Q: The target is the UPF0235 protein HKL88_03175 from a Bacteroidia bacterium: MLVIFVKVKPGASHNELHVESPNMLSVKIKAKPVDGQANRYLVDYLAEKLNISRSKITIQKGASSRMKRIALGMVQSEWDEILKKISA

The starting minibinder is: SRKEEKKKKLLEKLIDRLIKIIIRVLNRGKNFEIIDILAEIIEALEKLIKKGHVGVAEEFEEAIDEFEKKFDSLSNEEKIEKLEEILDELEEVL

The predicted pose of the binder on its target:
């Protein structure tokens, strides 16, 4: 399992993802912060944007926080390739 | 109130500063224990803002200022100790 951190801004006008560092992403999502589905929306967005299965994405800590610790079901080399693709 | 709103803005700025510290840790050694405590502090600050328990905002600004100034001189163990003290104090006022 690889651990990354994701800063989330819900209620944005559009979905957006930035790489802050190799193990930290900054994400804006359109889902409202008061909707109980904001975490599911985040996982769906990450799965789409990173081109990986939702089953590989687990929110380990910070479910109600703007800073989330996320486990990815992959090794570092797989993550490095994904970072290369989304940073291009 | 205006004073309460000013203190909420101060706490939001502290959260932004803590996120920047997380990035520094990730870039320098990826000590996830330190990052986990920083994230817990952020969560606690978010709870203070939501509850309106912002009367101690300046106290935590001072604590974070001191930690930030000493960051490069502290060992990882010392960093953990200082951050756990801040978190313990935050949890007392929640």
């Amino acid at each position: 399992m690889l651990v990354i951190f994701v800063k989330v801004k819900p209620g944005a006008s559009h979905n957006e993802l930035h790489v802050e560092s190799p193990n930290m992403l900054s994400v804006k999502i359109k889902a409202k912060p008061v909707d109980g589905q904001a975490n599911r929306y985040l996982v769906d967005y990450l799965a789409e944007k990173l081109n990986i299965s939702r089953s590989k994405i687990t929110i380990q800590k910070g479910a109600s926080s703007r800073m989330k610790r996320i486990a990815l079901g992959m090794v570092q080399s797989e993550w490095d390739e994904i970072l290369k693709k989304i940073s291009a | 109130s205006r004073k309460e709103e000013k203190k909420k803005k101060l706490l939001e700025k502290l959260i932004d500063r803590l996120i920047k510290i997380i990035i520094r840790v990730l870039n320098r050694g990826k000590n996830f224990e330190i990052i986990d405590i920083l994230a817990e502090i952020i969560e606690a600050l978010e709870k203070l803002i939501k509850k309106g328990h912002v009367g101690v905002a300046e106290e935590f600004e001072e604590a974070i200022d001191e930690f930030e100034k000493k960051f490069d001189s502290l060992s990882n163990e010392e960093k953990i100790e200082k951050l756990e003290e801040i978190l313990d104090e935050l949890e007392e006022v929640l």

Where do they meet?

A: Two binder helices cover the target's Val3, Phe5, Met24 and Met67, flanked by its basic Lys7, Lys61, Arg66 and Arg69. All structures and binding outcomes here are computed, not measured.

Q: Binder Phe32 touches target Val3 and Phe5, Asp36 pairs with target Arg69, and Glu40 has no steady partner. What do F32Y, D36N and E40D do?

A: The variant ranks far better and becomes the best design so far. Tyr32 keeps Phe5, Asn36 hydrogen-bonds to Arg69, and Asp40 gains a salt bridge to target Lys61. That bridge may help, but no substitution is isolated.

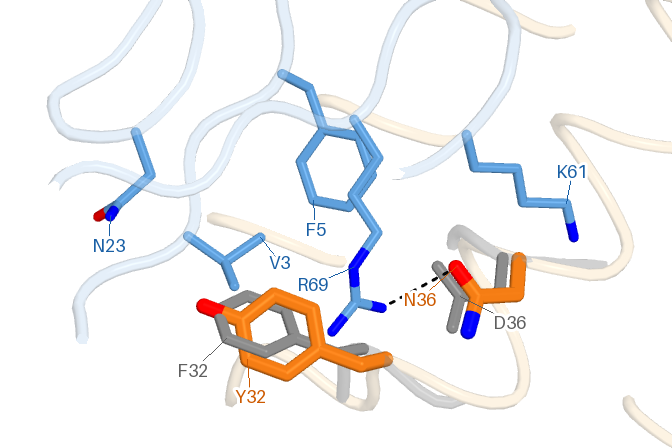
D36N and F32Y near target Phe5 and Arg69, with old side chains gray, new ones orange and target residues blue. Throughout, dashed lines are the polar contacts of just the one model drawn; the discussion ignores those that don't recur across predictions.

Q: Building on that, what about E12D and K30F? Glu12 pairs with target Arg66, and Lys30 hydrogen-bonds to target Asn23.

A: Computed binding goes down. Asp12 keeps its bridge, while Phe30 rests against Phe5 and Asn23. Binder Leu26 loses Phe5, so the ring may merely displace an existing contact.

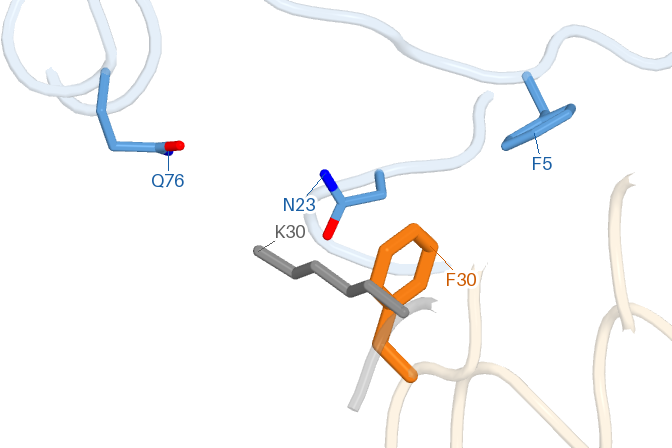
K30F beside target Phe5, Asn23 and Gln76.

Q: And E12D with I35L, where Ile35 touches target Phe5?

A: This ranks lower than the best design so far. Both new residues keep their partners, so the contacts don't explain the drop.

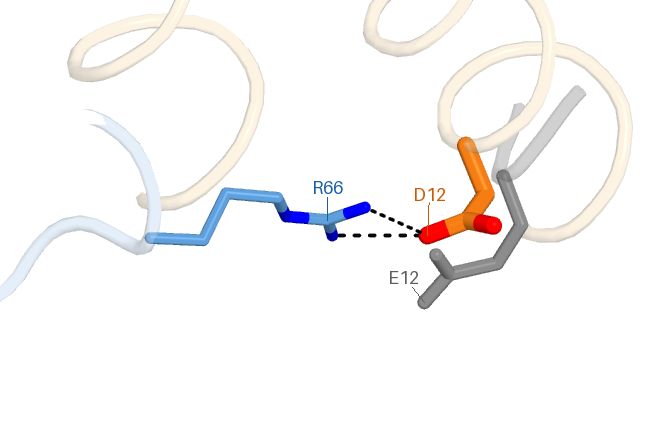
E12D beside target Arg66.

Q: Glu12 pairs with target Arg66, Ile23 touches target Met24, and Glu43 meets target Ser65. How do E12Y, I23V and E43R fare?

A: They rank far worse, and no reliable placement emerges. Removing two acids and adding arginine probably suits this basic site badly.

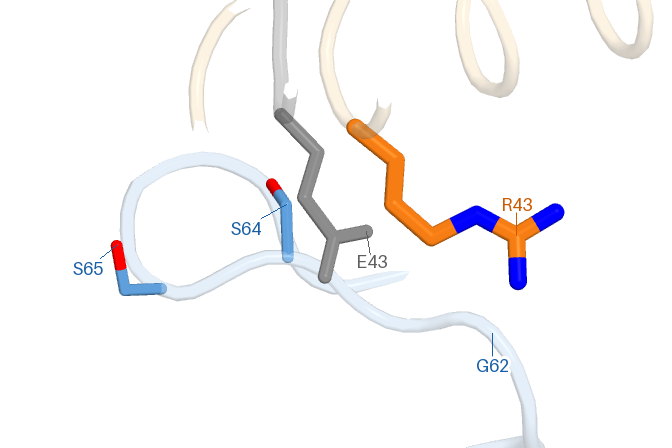
E43R near target Gly62, Ser64 and Ser65.

Q: What of L26K and N36L? Leu26 contacts target Phe5, Asn23 and Met24, and Asn36 bonds to target Arg69.

A: The pair is predicted to impair binding greatly, leaving the binder's position uncertain. Lysine would bring charge into a hydrophobic patch, and leucine's side chain cannot hydrogen-bond.

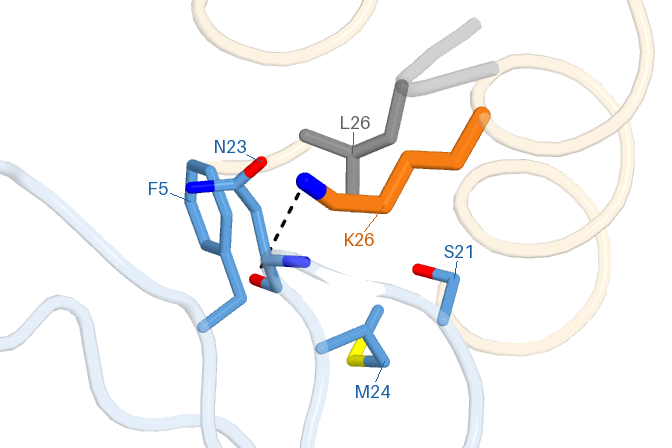
L26K among target Phe5, Asn23 and Met24.

Q: Ile19 lies against target Lys7 and Met67, and Glu43 against target Ser65. What happens with I19S and E43Y?

A: Computed binding falls sharply. Tyr43 still meets Ser65, but Ser19 keeps only Lys7. Lost hydrophobic cover over Met67 may matter, as may the lost acid.

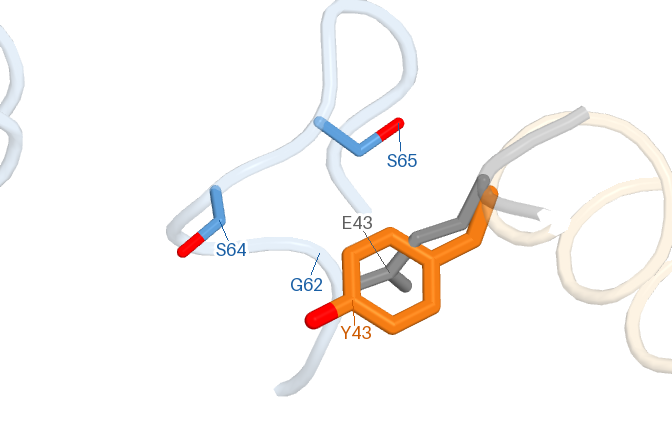
E43Y near target Gly62, Ser64 and Ser65.

Q: Ala39 only grazes target Met67, and Glu81 has no steady contact. What about A39L and E81K?

A: This is a far better predicted binder, and the new best design so far. Leu39 reaches target Phe5, Lys61 and Met67, while binder Ile19 and Ile22 gain target Met24. Lys81 stays off the interface, so leucine filling a gap is the likelier cause, though it is never tested alone.

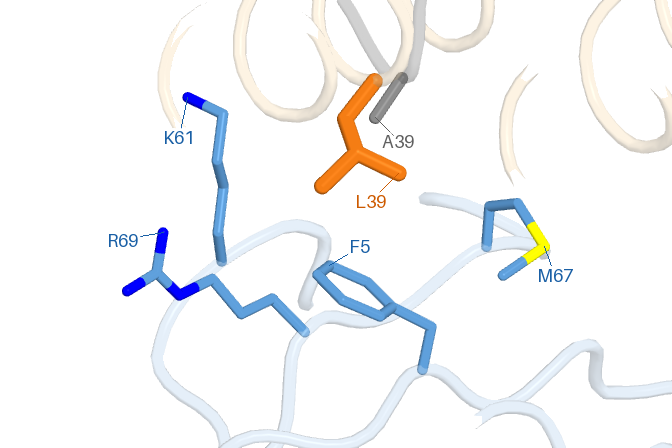
A39L among target Phe5, Lys61, Met67 and Arg69.

Q: In that design, Lys30 brushes target Asn23 and Gln76, while Asn36 touches target Lys61 and bonds to Arg69. What do K30F and N36E do?

A: The variant ranks worse. Phe30 meets Phe5, and Glu36 forms salt bridges with Lys61 and Arg69. Binder Ile19 and Ile22 lose Met24, however, which may outweigh those gains.

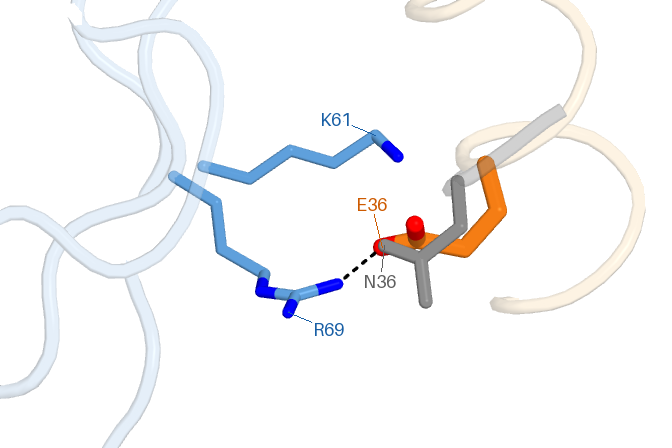
N36E beside target Lys61 and Arg69.

Q: Suppose E12D, I35L and N36E come together, at residues contacting target Arg66, Phe5 and the Lys61–Arg69 pair, respectively?

A: Computed binding drops. Those partners remain and Glu36 bridges both bases, but binder Ile22 loses target Met24 and Tyr32 loses target Val3. The packing may have shifted unfavorably.

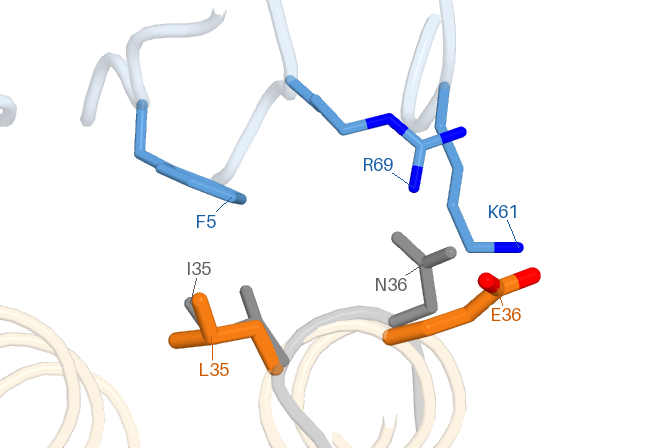
N36E and I35L near target Phe5, Lys61 and Arg69.

Q: Lys8 has no steady partner, and Ile19 touches target Lys7, Met24 and Met67. How about K8E and I19V?

A: The ranking is about the same, so neither is kept. Glu8 pairs with target Arg66, binder Glu12 switches to target Lys9, and Val19 loses Met67. Gains and losses may cancel.

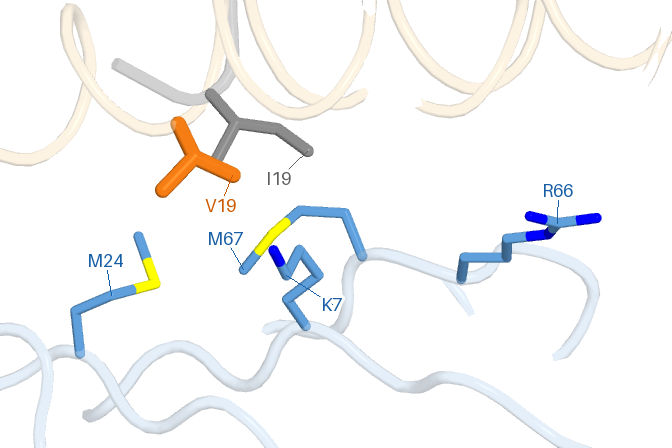
I19V near target Lys7, Met24, Arg66 and Met67.

Q: And L39F with E43I? Leu39 contacts target Phe5, Lys61 and Met67, and Glu43 contacts target Ser65.

A: That makes a far poorer predicted binder. Phe39 additionally reaches target Gly62, Lys68 and Arg69, and Ile43 turns to Lys61. Binder Ile19, Ile22 and Tyr32 each lose a contact, suggesting an oversized ring, although losing Glu43 could also be responsible.

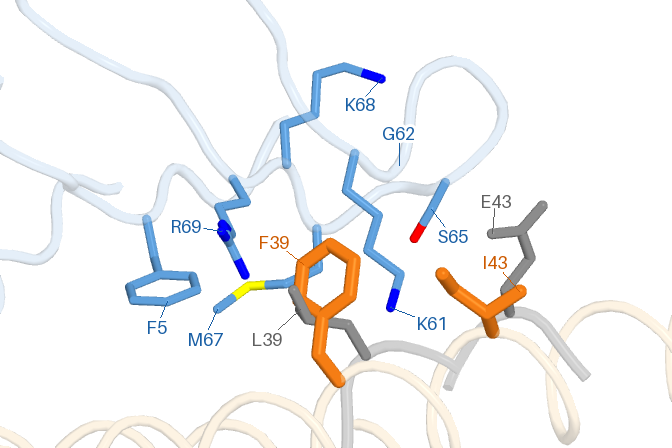
L39F and E43I near target Phe5, Lys61, Ser65 and Met67.

Q: Glu12 pairs with target Arg66, Asn36 meets target Lys61 and Arg69, and Glu59 has no steady contact. What follows from E12D, N36E and E59I?

A: They rank lower. Asp12 and Glu36 form salt bridges, and Ile59 remains off the interface. Binder Ile22 loses target Met24, as in every variant with Glu36, hinting that this longer, charged side chain disturbs the packing.

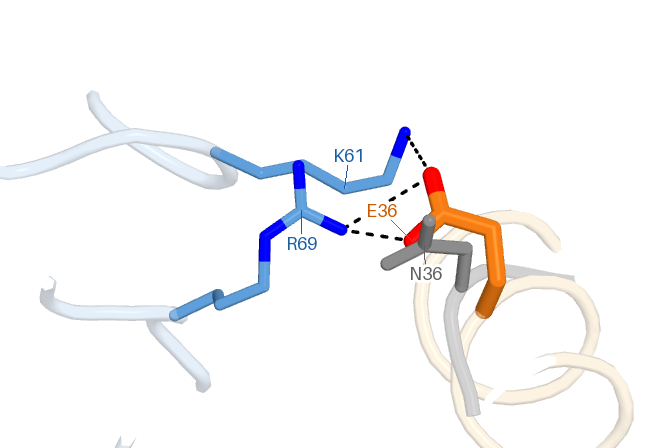
N36E facing target Lys61 and Arg69.

Q: Ile15 rests on target Arg66. Glu46 hydrogen-bonds to target Ser65 and holds Arg66 by both backbone and side chain. What about I15H and E46Y?

A: Computed binding goes down steeply. His15 hydrogen-bonds to Ser65 and Arg66, but Tyr46 touches only target Ser64. Histidine probably cannot make up for the glutamate's lost network.

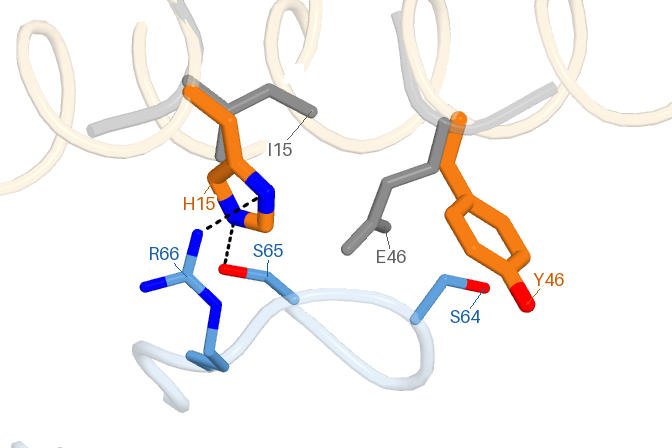
E46Y and I15H near target Ser64, Ser65 and Arg66, with the old binder overlaid on the new pose.

Q: How do I19V, I23A and K30F fare? Ile19 touches target Lys7, Met24 and Met67, Ile23 touches Met24, and Lys30 skims target Asn23 and Gln76.

A: The variant ranks worse. Val19 keeps only Met67, Ala23 still meets Met24, and Phe30 reaches Phe5. Shrinking two neighbors may leave Met24 poorly covered, though Phe30 also appears only in lower-ranked variants.

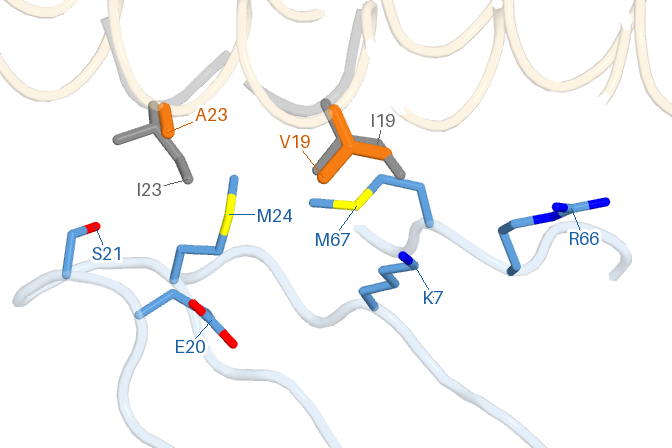
I19V and I23A near target Lys7, Met24 and Met67.

Q: Ile23 touches target Met24, Leu26 spans target Phe5, Asn23 and Met24, and Glu46 grips target Ser65 and Arg66. What do I23V, L26A and E46D do?

A: They are predicted to impair binding severely. Val23 keeps Met24 and Asp46 preserves the polar bonds, but Ala26 hardly reaches Phe5 or Asn23. Lost bulk at position 26 is the likeliest cause.

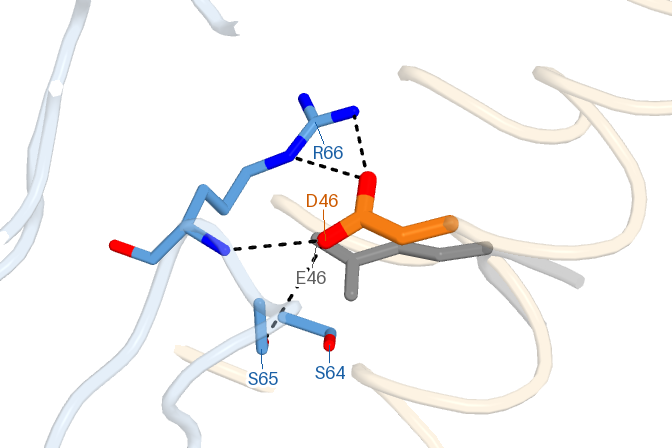
E46D beside target Ser64, Ser65 and Arg66.

Q: And I15T with E46R, where both original residues contact target Arg66?

A: This ranks far lower, with no dependable model of the complex. Arg46 would plausibly repel Arg66, and threonine offers less hydrophobic surface.

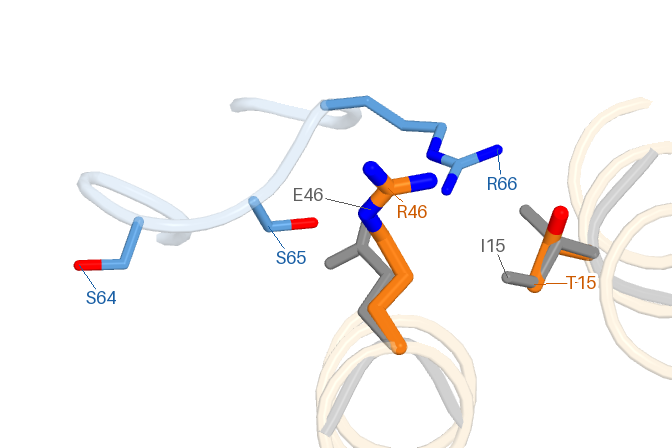
E46R and I15T near target Ser64, Ser65 and Arg66, with the variant overlaid on the earlier design's pose.

Q: Which design is best overall?

A: The one carrying F32Y, D36N, E40D, A39L and E81K. It ranks far better than the start, with a confidently predicted interface: SRKEEKKKKLLEKLIDRLIKIIIRVLNRGKNYEIINILLDIIEALEKLIKKGHVGVAEEFEEAIDEFEKKFDSLSNEEKIKKLEEILDELEEVL

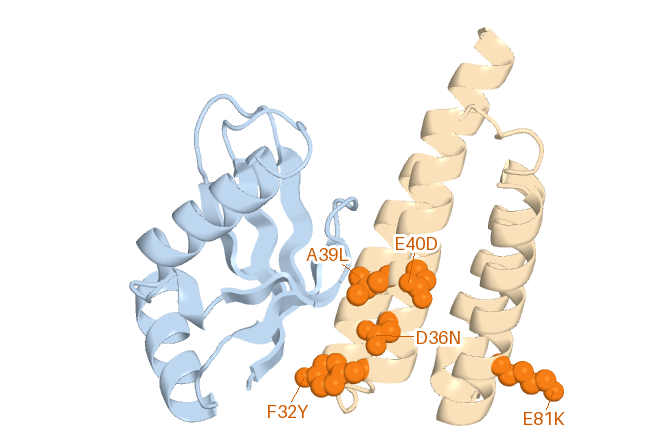
The final complex, with the target pale blue, the binder pale orange and substituted side chains as orange spheres.

Q: What does this target want from a binder?

A: The predictions favor a hydrophobic center. Binder Ile19, Ile22, Ile23 and Leu26 cover target Met24, while Leu26, Tyr32, Ile35 and Leu39 surround target Phe5. Binder Leu39 and Ile42 meet target Met67.

At the rim, they favor acids facing bases: binder Glu12 and Glu46 at target Arg66, Asp16 at target Lys7, and Asp40 at target Lys61. Binder Ile15 also supports Arg66, Glu43 lies by target Ser65, and neutral Asn36 serves target Arg69.

Substitutions always came in groups, so individual blame is uncertain. Still, the predictions argue against small or charged residues at binder position 26, serine at 19, phenylalanine at 30 or 39, aspartate at 12, glutamate at 36, and losing the acids at 43 and 46. Extra contacts seem not to pay when they disturb the central packing.